# Fitting a nanobody to nucleoid-associated protein LA_4332

The nanobody studied here covers a patch of β-strands, with an adjoining loop and helices, on the nucleoid-associated protein LA_4332 from Leptospiraceae. All structures and binding effects below are computed, not measured.

Target sequence: MFDKIKNFSEILSNMGSFREKMEEVKKRIASIRVVGDAGAGMVTVTASGEGQITNVFINKQLFDADDNKMLEDLVMAATNDALKKAKEATAYEFQSASGGLDFSEISKMFGGKFG

Starting nanobody: EVQLVESGGGLVQAGDSLRLSCTASGRSISRSAMAWFRQAPGKEREFVSVIFTINGLADYADSVRGRFSISADSAKNTVYLQMNSLKPEDTAVYYCAVRLSLYIGPGDVERTMEHWGQGTQVTVSS

Folding the sequences together gives this model.
Amino acid sequence: MFDKIKNFSEILSNMGSFREKMEEVKKRIASIRVVGDAGAGMVTVTASGEGQITNVFINKQLFDADDNKMLEDLVMAATNDALKKAKEATAYEFQSASGGLDFSEISKMFGGKFG
Amino acid sequence: EVQLVESGGGLVQAGDSLRLSCTASGRSISRSAMAWFRQAPGKEREFVSVIFTINGLADYADSVRGRFSISADSAKNTVYLQMNSLKPEDTAVYYCAVRLSLYIGPGDVERTMEHWGQGTQVTVSS
Repeated sequence: MFDKIKNFSEILSNMGSFREKMEEVKKRIASIRVVGDAGAGMVTVTASGEGQITNVFINKQLFDADDNKMLEDLVMAATNDALKKAKEATAYEFQSASGGLDFSEISKMFGGKFG
Repeated sequence: EVQLVESGGGLVQAGDSLRLSCTASGRSISRSAMAWFRQAPGKEREFVSVIFTINGLADYADSVRGRFSISADSAKNTVYLQMNSLKPEDTAVYYCAVRLSLYIGPGDVERTMEHWGQGTQVTVSS
């Protein structure tokens, strides 16, 4: 029983440290920038590590082609590419910051707010 | 293997302009993050500017915003830094750097960079 009480007290004192570390990781993730593209750069989409789209570029040649379906398909592909890259970069940052700890366990402790 | 060679440095007067070039060999920079850094004597190397070569999106250190302009010519495998309204405090060795992916990592641009040039000296006299 005393060992569990001692472990509980240690967990409580470490929760402040986890919160501070996770806030730092969130700030670092917000600074990540990736570019997804489609059509060999005809459409590019820039995303943050938080998954927010911050820029969309469409080459004027796509408007000259007057093909709405092709434009829509390229925008979708570039957006999905950007989101995939952002997810991968974010996952890598969490893994590096956690020192290889199971992020699923950490996320459960905070109600999934980090994952 | 990527090599970066800077050029265009020199001695100029305050208020003058210079254009630096950085030419890459070995790999295409068309899908890259490229950046300029500078190191003044006795100081730490500092970020100047970064560009995503695929779309031309760029950012700048506050100390140079409005005076410096970064651009890329993927056909020539070259990135440029146009430096206008130069000041004595711009005196430094200027370094070009690249990450061969469309990614800028957390914290700072410097840690993102994979390959570095040898630098070119810029000296701005009063």

Numbering runs sequentially along each chain, without an antibody scheme. Every substitution is in the binder and is made on the best design so far.

Initially, the binder's CDR3 loop forms backbone hydrogen bonds with target Ser31, Arg33 and Val35, while CDR2 rests on the strands. In CDR1, Arg31 makes a salt bridge with target Asp37.

## Phe52→Ile/Ile104→Leu/Gly105→Leu

Phe52 lies against target Arg33 and Val35, Ile104 pairs backbones with Arg33, and Gly105 grazes target Ser31 and Ile32. How do aliphatic replacements fare?

Result: The mutant ranks far lower and is dropped. It has no reliable docking position, so contacts cannot identify the cause.

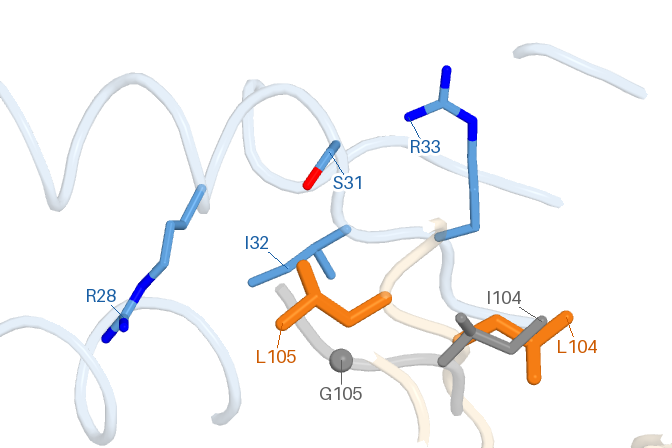
Ile104→Leu/Gly105→Leu near target Ser31, Ile32 and Arg33, with old side chains gray, new ones orange and target residues blue. Only one of the repeated predictions is pictured each time, with dashes for its possible hydrogen bonds; the text follows the consensus of the predictions, so the two can differ.

## Ile104→Leu/Arg111→Gln

In CDR3, Ile104 holds target Arg33 through its backbone, and Arg111 has no lasting target contact. What happens when one shifts its branch point and the other loses its charge?

Result: The pair is predicted to improve binding and is carried forward. Leu104 keeps the backbone bond and Gln111 gains no steady partner, so the contacts leave the gain unexplained.

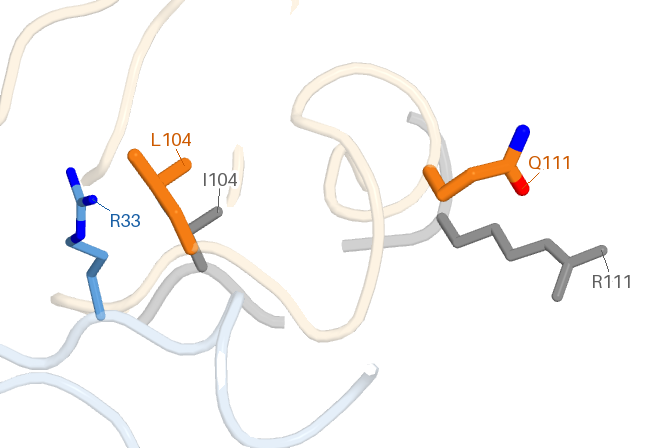
Ile104→Leu/Arg111→Gln with target Arg33.

## Ala33→Thr/Pro106→Glu/Gly107→Ser

Ala33 in CDR1 has no steady target partner. Pro106 nestles against target Arg28, Ile32 and Glu93, and the Gly107 backbone hydrogen-bonds to target Ser31. Do more polar residues help?

Result: The mutant comes out far behind in the prediction and is discarded. Its placement is uncertain, perhaps because replacing proline and glycine together reshapes CDR3.

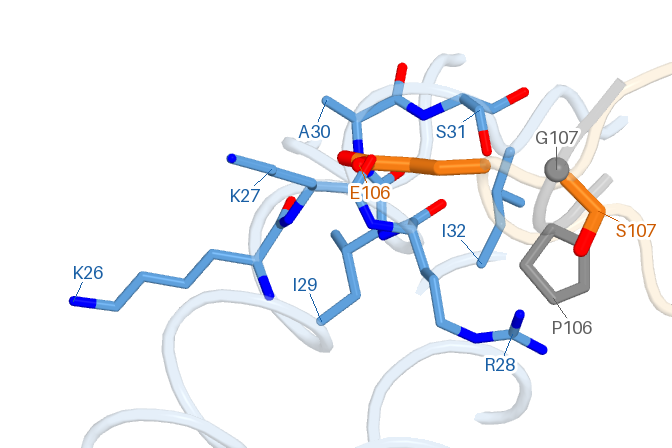
Pro106→Glu/Gly107→Ser, overlaid on the earlier pose, near target Arg28, Ser31 and Ile32.

## Pro106→Glu/Gly107→Ser

Pro106 and Gly107 meet the target helix at Arg28 and Ser31. What do the same substitutions do with binder Ala33 left alone?

Result: This mutant also ranks far lower, lacks a dependable pose and is dropped. The CDR3 pair is therefore enough to cause the loss.

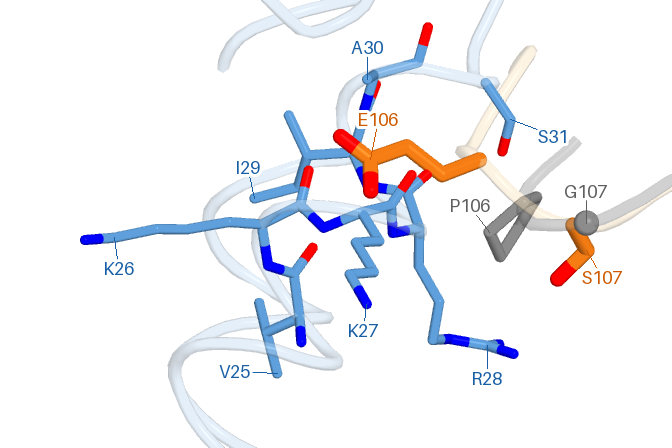
Pro106→Glu/Gly107→Ser, overlaid on the earlier pose, near target Lys27, Arg28 and Ser31.

## Ala33→Thr/Gly105→Ile/Pro106→Glu

Ala33 makes no lasting contact, Gly105 skims target Ser31 and Ile32, and Pro106 touches target Arg28, Ile32 and Glu93. How does this combination do?

Result: It is predicted to improve binding greatly, and all three substitutions stay. Ile105 rests on target Ser31, while Glu106 pairs backbones with Ser31 and forms a salt bridge with target Arg33. Elsewhere, binder Asp108 gains a salt bridge to target Arg28, Tyr103 a hydrogen bond to target Glu93, and Leu104 packing against Arg33.

Binder Arg31 is no longer close to the like-charged target Lys85. Tyr103 loses contact with target Val34, and Gly107 its bond to Ser31. CDR3 appears to resettle with its acids facing the target's arginines. Glu106 may need Ile105, Gly107 or both beside it, but no substitution can be credited alone.

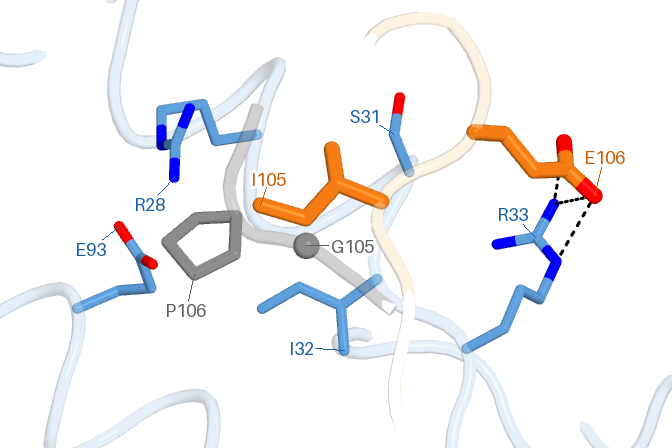
Gly105→Ile/Pro106→Glu near target Arg28, Ser31 and Arg33, with the old binder overlaid on the new pose.

## Phe52→His/Leu104→Met

Phe52 covers target Arg33 and Val35, and Leu104 both leans on Arg33 and bonds to its backbone. Can a polar ring and a flexible chain take over?

Result: The mutant ranks far lower and is set aside, with no trustworthy pose. Histidine may cover Val35 less well, though methionine could also be responsible.

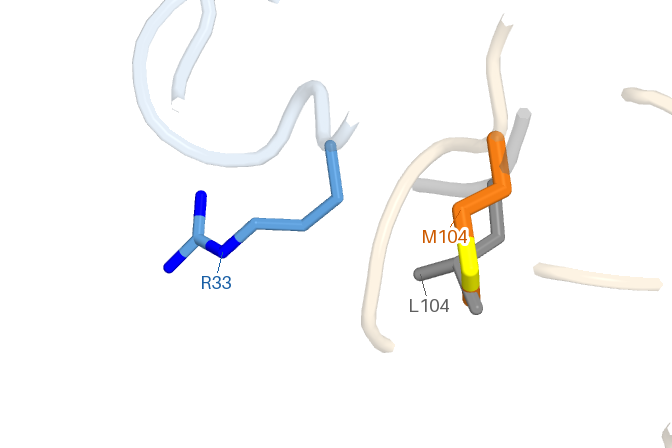
Leu104→Met beside target Arg33.

## Phe52→Ile/Leu102→Val/Leu104→Ile

Phe52 touches target Val35 and Arg33, whose backbones pair with Leu102 and Leu104 respectively. Do β-branched residues, common in strands, suit these sites?

Result: They are predicted to impair binding severely and are not kept. No clear pose emerges. Every mutant lacking Phe52 has fallen far behind, suggesting that its ring matters, although it never changes alone.

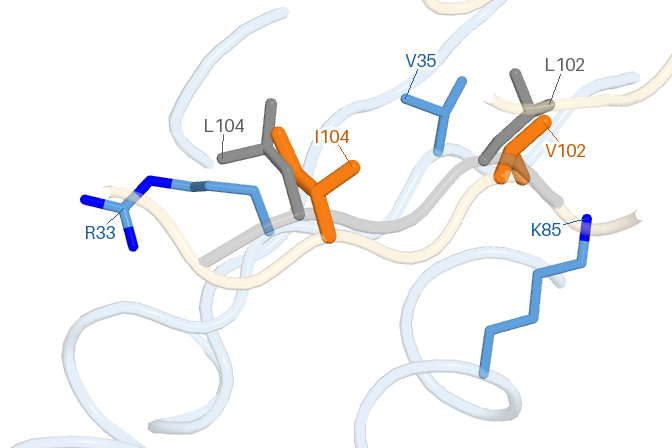
Leu102→Val/Leu104→Ile near target Arg33, Val35 and Lys85.

## Phe52→Asp/Asn55→Ser/Tyr103→Lys

Phe52 sits on target Arg33 and Val35. Binder Asn55 hydrogen-bonds to target Thr44 and touches Phe57, while Tyr103 lies on target Ile32 and Ala89 and bonds to Glu93. What do two new charges and a serine bring?

Result: The mutant comes out far behind in the prediction and is dropped. It cannot be placed reliably, plausibly because charges replace rings over nonpolar surface.

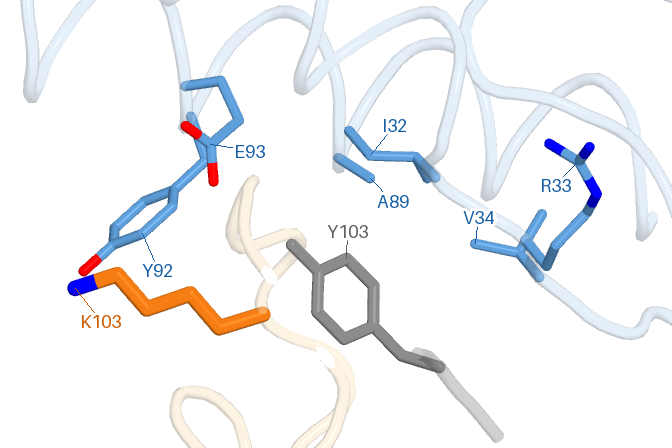
Tyr103→Lys, overlaid on the earlier pose, near target Ile32, Ala89 and Glu93.

## Ile54→Phe/Asn55→Ser

In CDR2, Ile54 fits against target Asp37, Gly41 and Thr44, and binder Asn55 bonds to Thr44. What if the first grows and the second shrinks?

Result: The mutant ranks far lower and is discarded. Its pose is unresolved, but the ring may crowd the target loop, or serine may fall short of Thr44.

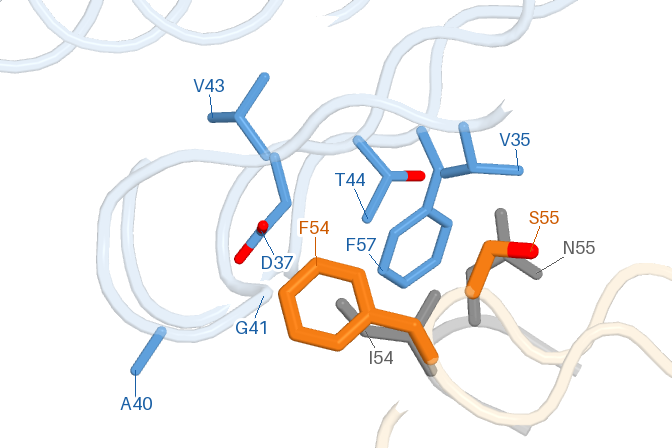
Ile54→Phe/Asn55→Ser, overlaid on the earlier pose, near target Asp37, Gly41 and Thr44.

## Leu102→Phe/Ile105→Val

Leu102 lies against target Val35 and bonds to its backbone, while Ile105 touches target Ser31. Does redistributing bulk along CDR3 help?

Result: The pair is predicted to impair binding sharply and is not retained. Without a credible pose, crowding at 102 cannot be distinguished from lost packing at 105.

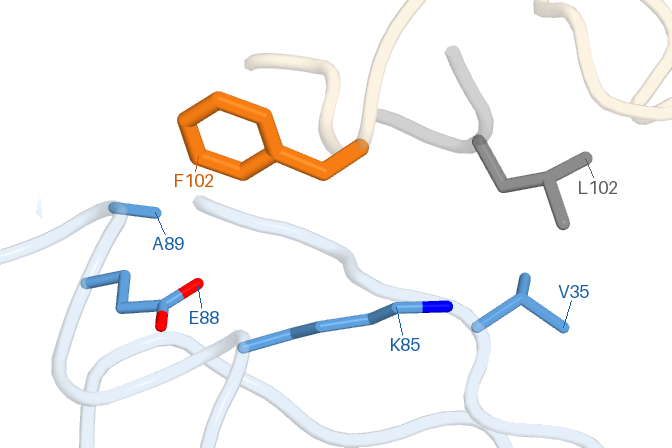
Leu102→Phe near target Val35, Lys85 and Glu88.

## Leu57→Gln/Asp108→Glu

Leu57 in CDR2 touches target Asn55, and Asp108 forms a salt bridge with target Arg28. How do an amide and a longer acid fare?

Result: The mutant ranks higher and becomes the best design so far. Gln57 still touches target Asn55 and adds packing and a hydrogen bond with target Thr46. Glu108 keeps the salt bridge and now also lies against Arg28, while Glu106 settles against target Ser31. The amide probably suits its polar neighbors and the longer acid may reach better, but their contributions are not separated.

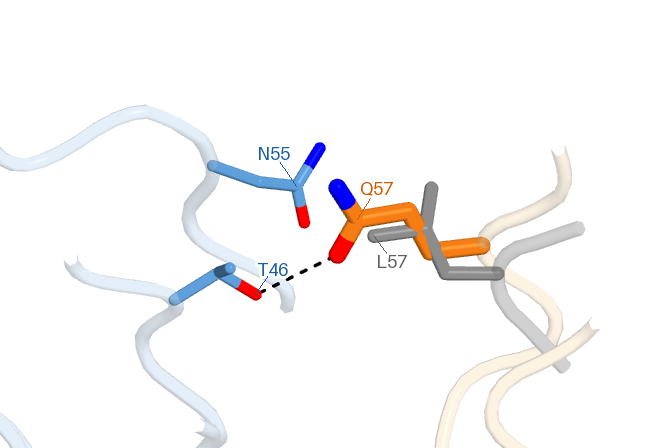
Leu57→Gln beside target Thr46 and Asn55.

## Gln57→Asn/Leu104→Glu

Gln57 hydrogen-bonds to target Thr46, and Leu104 lies along target Arg33. What comes of shortening the amide and placing another acid by that arginine?

Result: The mutant comes out far behind in the prediction and is dropped, with no convincing pose. Opposite charge may not make up for leucine's packing, and asparagine may miss Thr46.

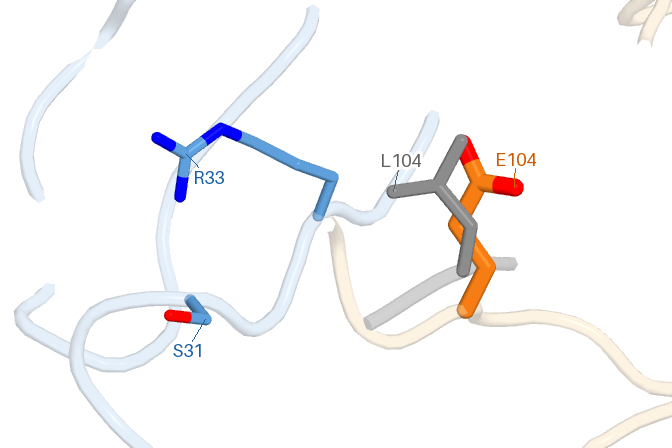
Leu104→Glu near target Ser31 and Arg33.

## Tyr103→Leu/Ile105→Met/Glu108→Ser

Tyr103 contacts target Ile32, Ala89 and Glu93, Ile105 meets target Ser31, and Glu108 pairs with target Arg28. How does CDR3 respond to replacing all three?

Result: The mutant ranks far lower and is set aside. Its docking is uncertain, but losing the tyrosine hydroxyl and the acid likely removes polar anchors.

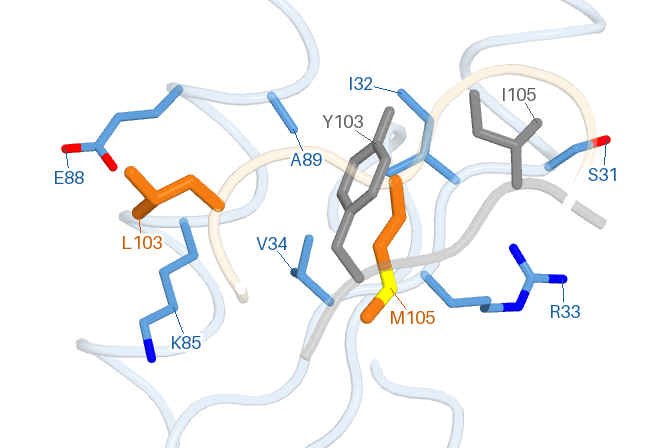
Tyr103→Leu/Ile105→Met, overlaid on the earlier pose, near target Ser31, Ile32 and Ala89.

## Ile54→Thr/Glu108→Trp

Ile54 rests on target Asp37, Gly41 and Thr44, and Glu108 holds target Arg28. What do a smaller polar residue and a large aromatic one do here?

Result: They are predicted to impair binding greatly and are not kept. Thr54 only brushes Gly41 and Thr44, and Trp108 merely grazes target Glu24 and Arg28. Binder Gln57 also loses its packing, and Glu106 no longer lies against target Ser31. A looser CDR2 and the missing salt bridge probably both contribute.

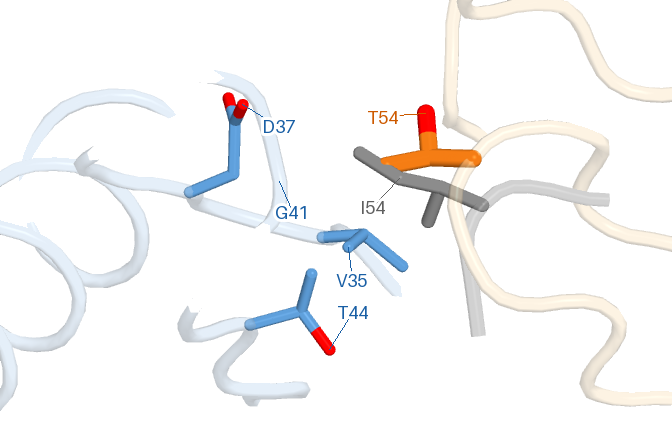
Ile54→Thr near target Asp37, Gly41 and Thr44.

## Ile54→Arg/Leu102→Trp/Glu106→Phe

Ile54 adjoins target Asp37, Leu102 pairs with target Val35, and Glu106 engages target Ser31 and Arg33. Do larger side chains suit these sites?

Result: The mutant ranks far lower and is dropped, with no reliable placement. Crowding and loss of the Arg33 salt bridge are possible causes.

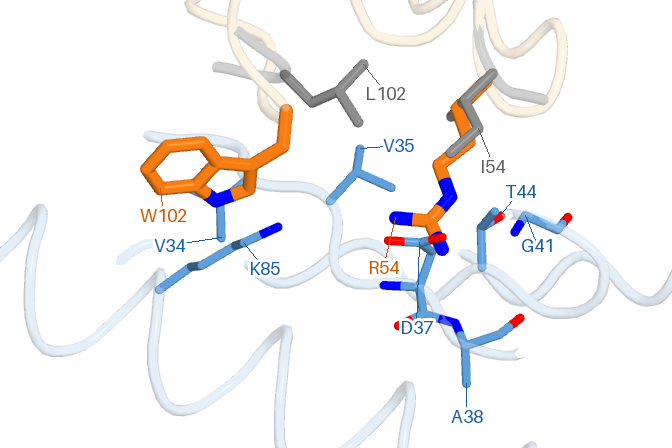
Ile54→Arg/Leu102→Trp, overlaid on the earlier pose, near target Val35, Asp37 and Lys85.

## The final design and what the target favors

The best design overall is the Leu57→Gln/Asp108→Glu mutant, which also carries Ile104→Leu/Arg111→Gln and Ala33→Thr/Gly105→Ile/Pro106→Glu. It ranks far higher than the start, and its interface is predicted with confidence.

Final nanobody: EVQLVESGGGLVQAGDSLRLSCTASGRSISRSTMAWFRQAPGKEREFVSVIFTINGQADYADSVRGRFSISADSAKNTVYLQMNSLKPEDTAVYYCAVRLSLYLIEGEVEQTMEHWGQGTQVTVSS

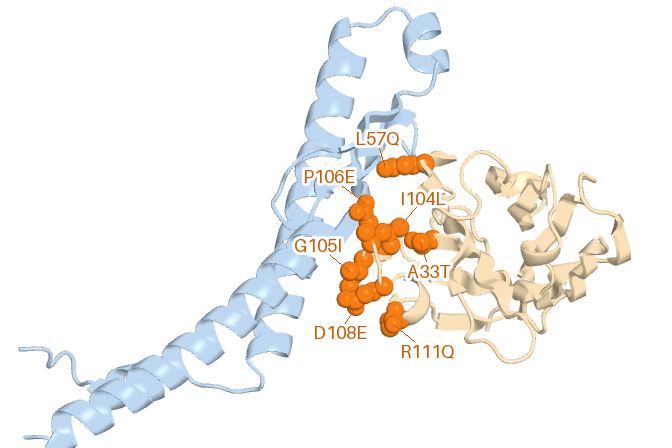
The final complex, with the target pale blue, the binder pale orange and side chains that differ from the start as orange spheres.

The predictions favor a CDR3 whose backbone at 102, 104 and 106 pairs with target Val35, Arg33 and Ser31. Leucines at 102 and 104 and isoleucine at 105 supply packing, and Tyr103 covers target Ile32 and Ala89 while bonding to Glu93. Acids at 106 and 108 complement target Arg33 and Arg28, and binder Arg31 complements target Asp37. In CDR2, the favored set is aromatic Phe52, aliphatic Ile54, and amides at 55 and 57 that reach target Thr44 and Thr46.

The predictions disfavor mutants that replace Phe52 or Tyr103, resize 54 or 102, remove either acid, or combine Ser107 with Glu106. Because substitutions always come in groups, these preferences are firmer for combinations than for any single residue.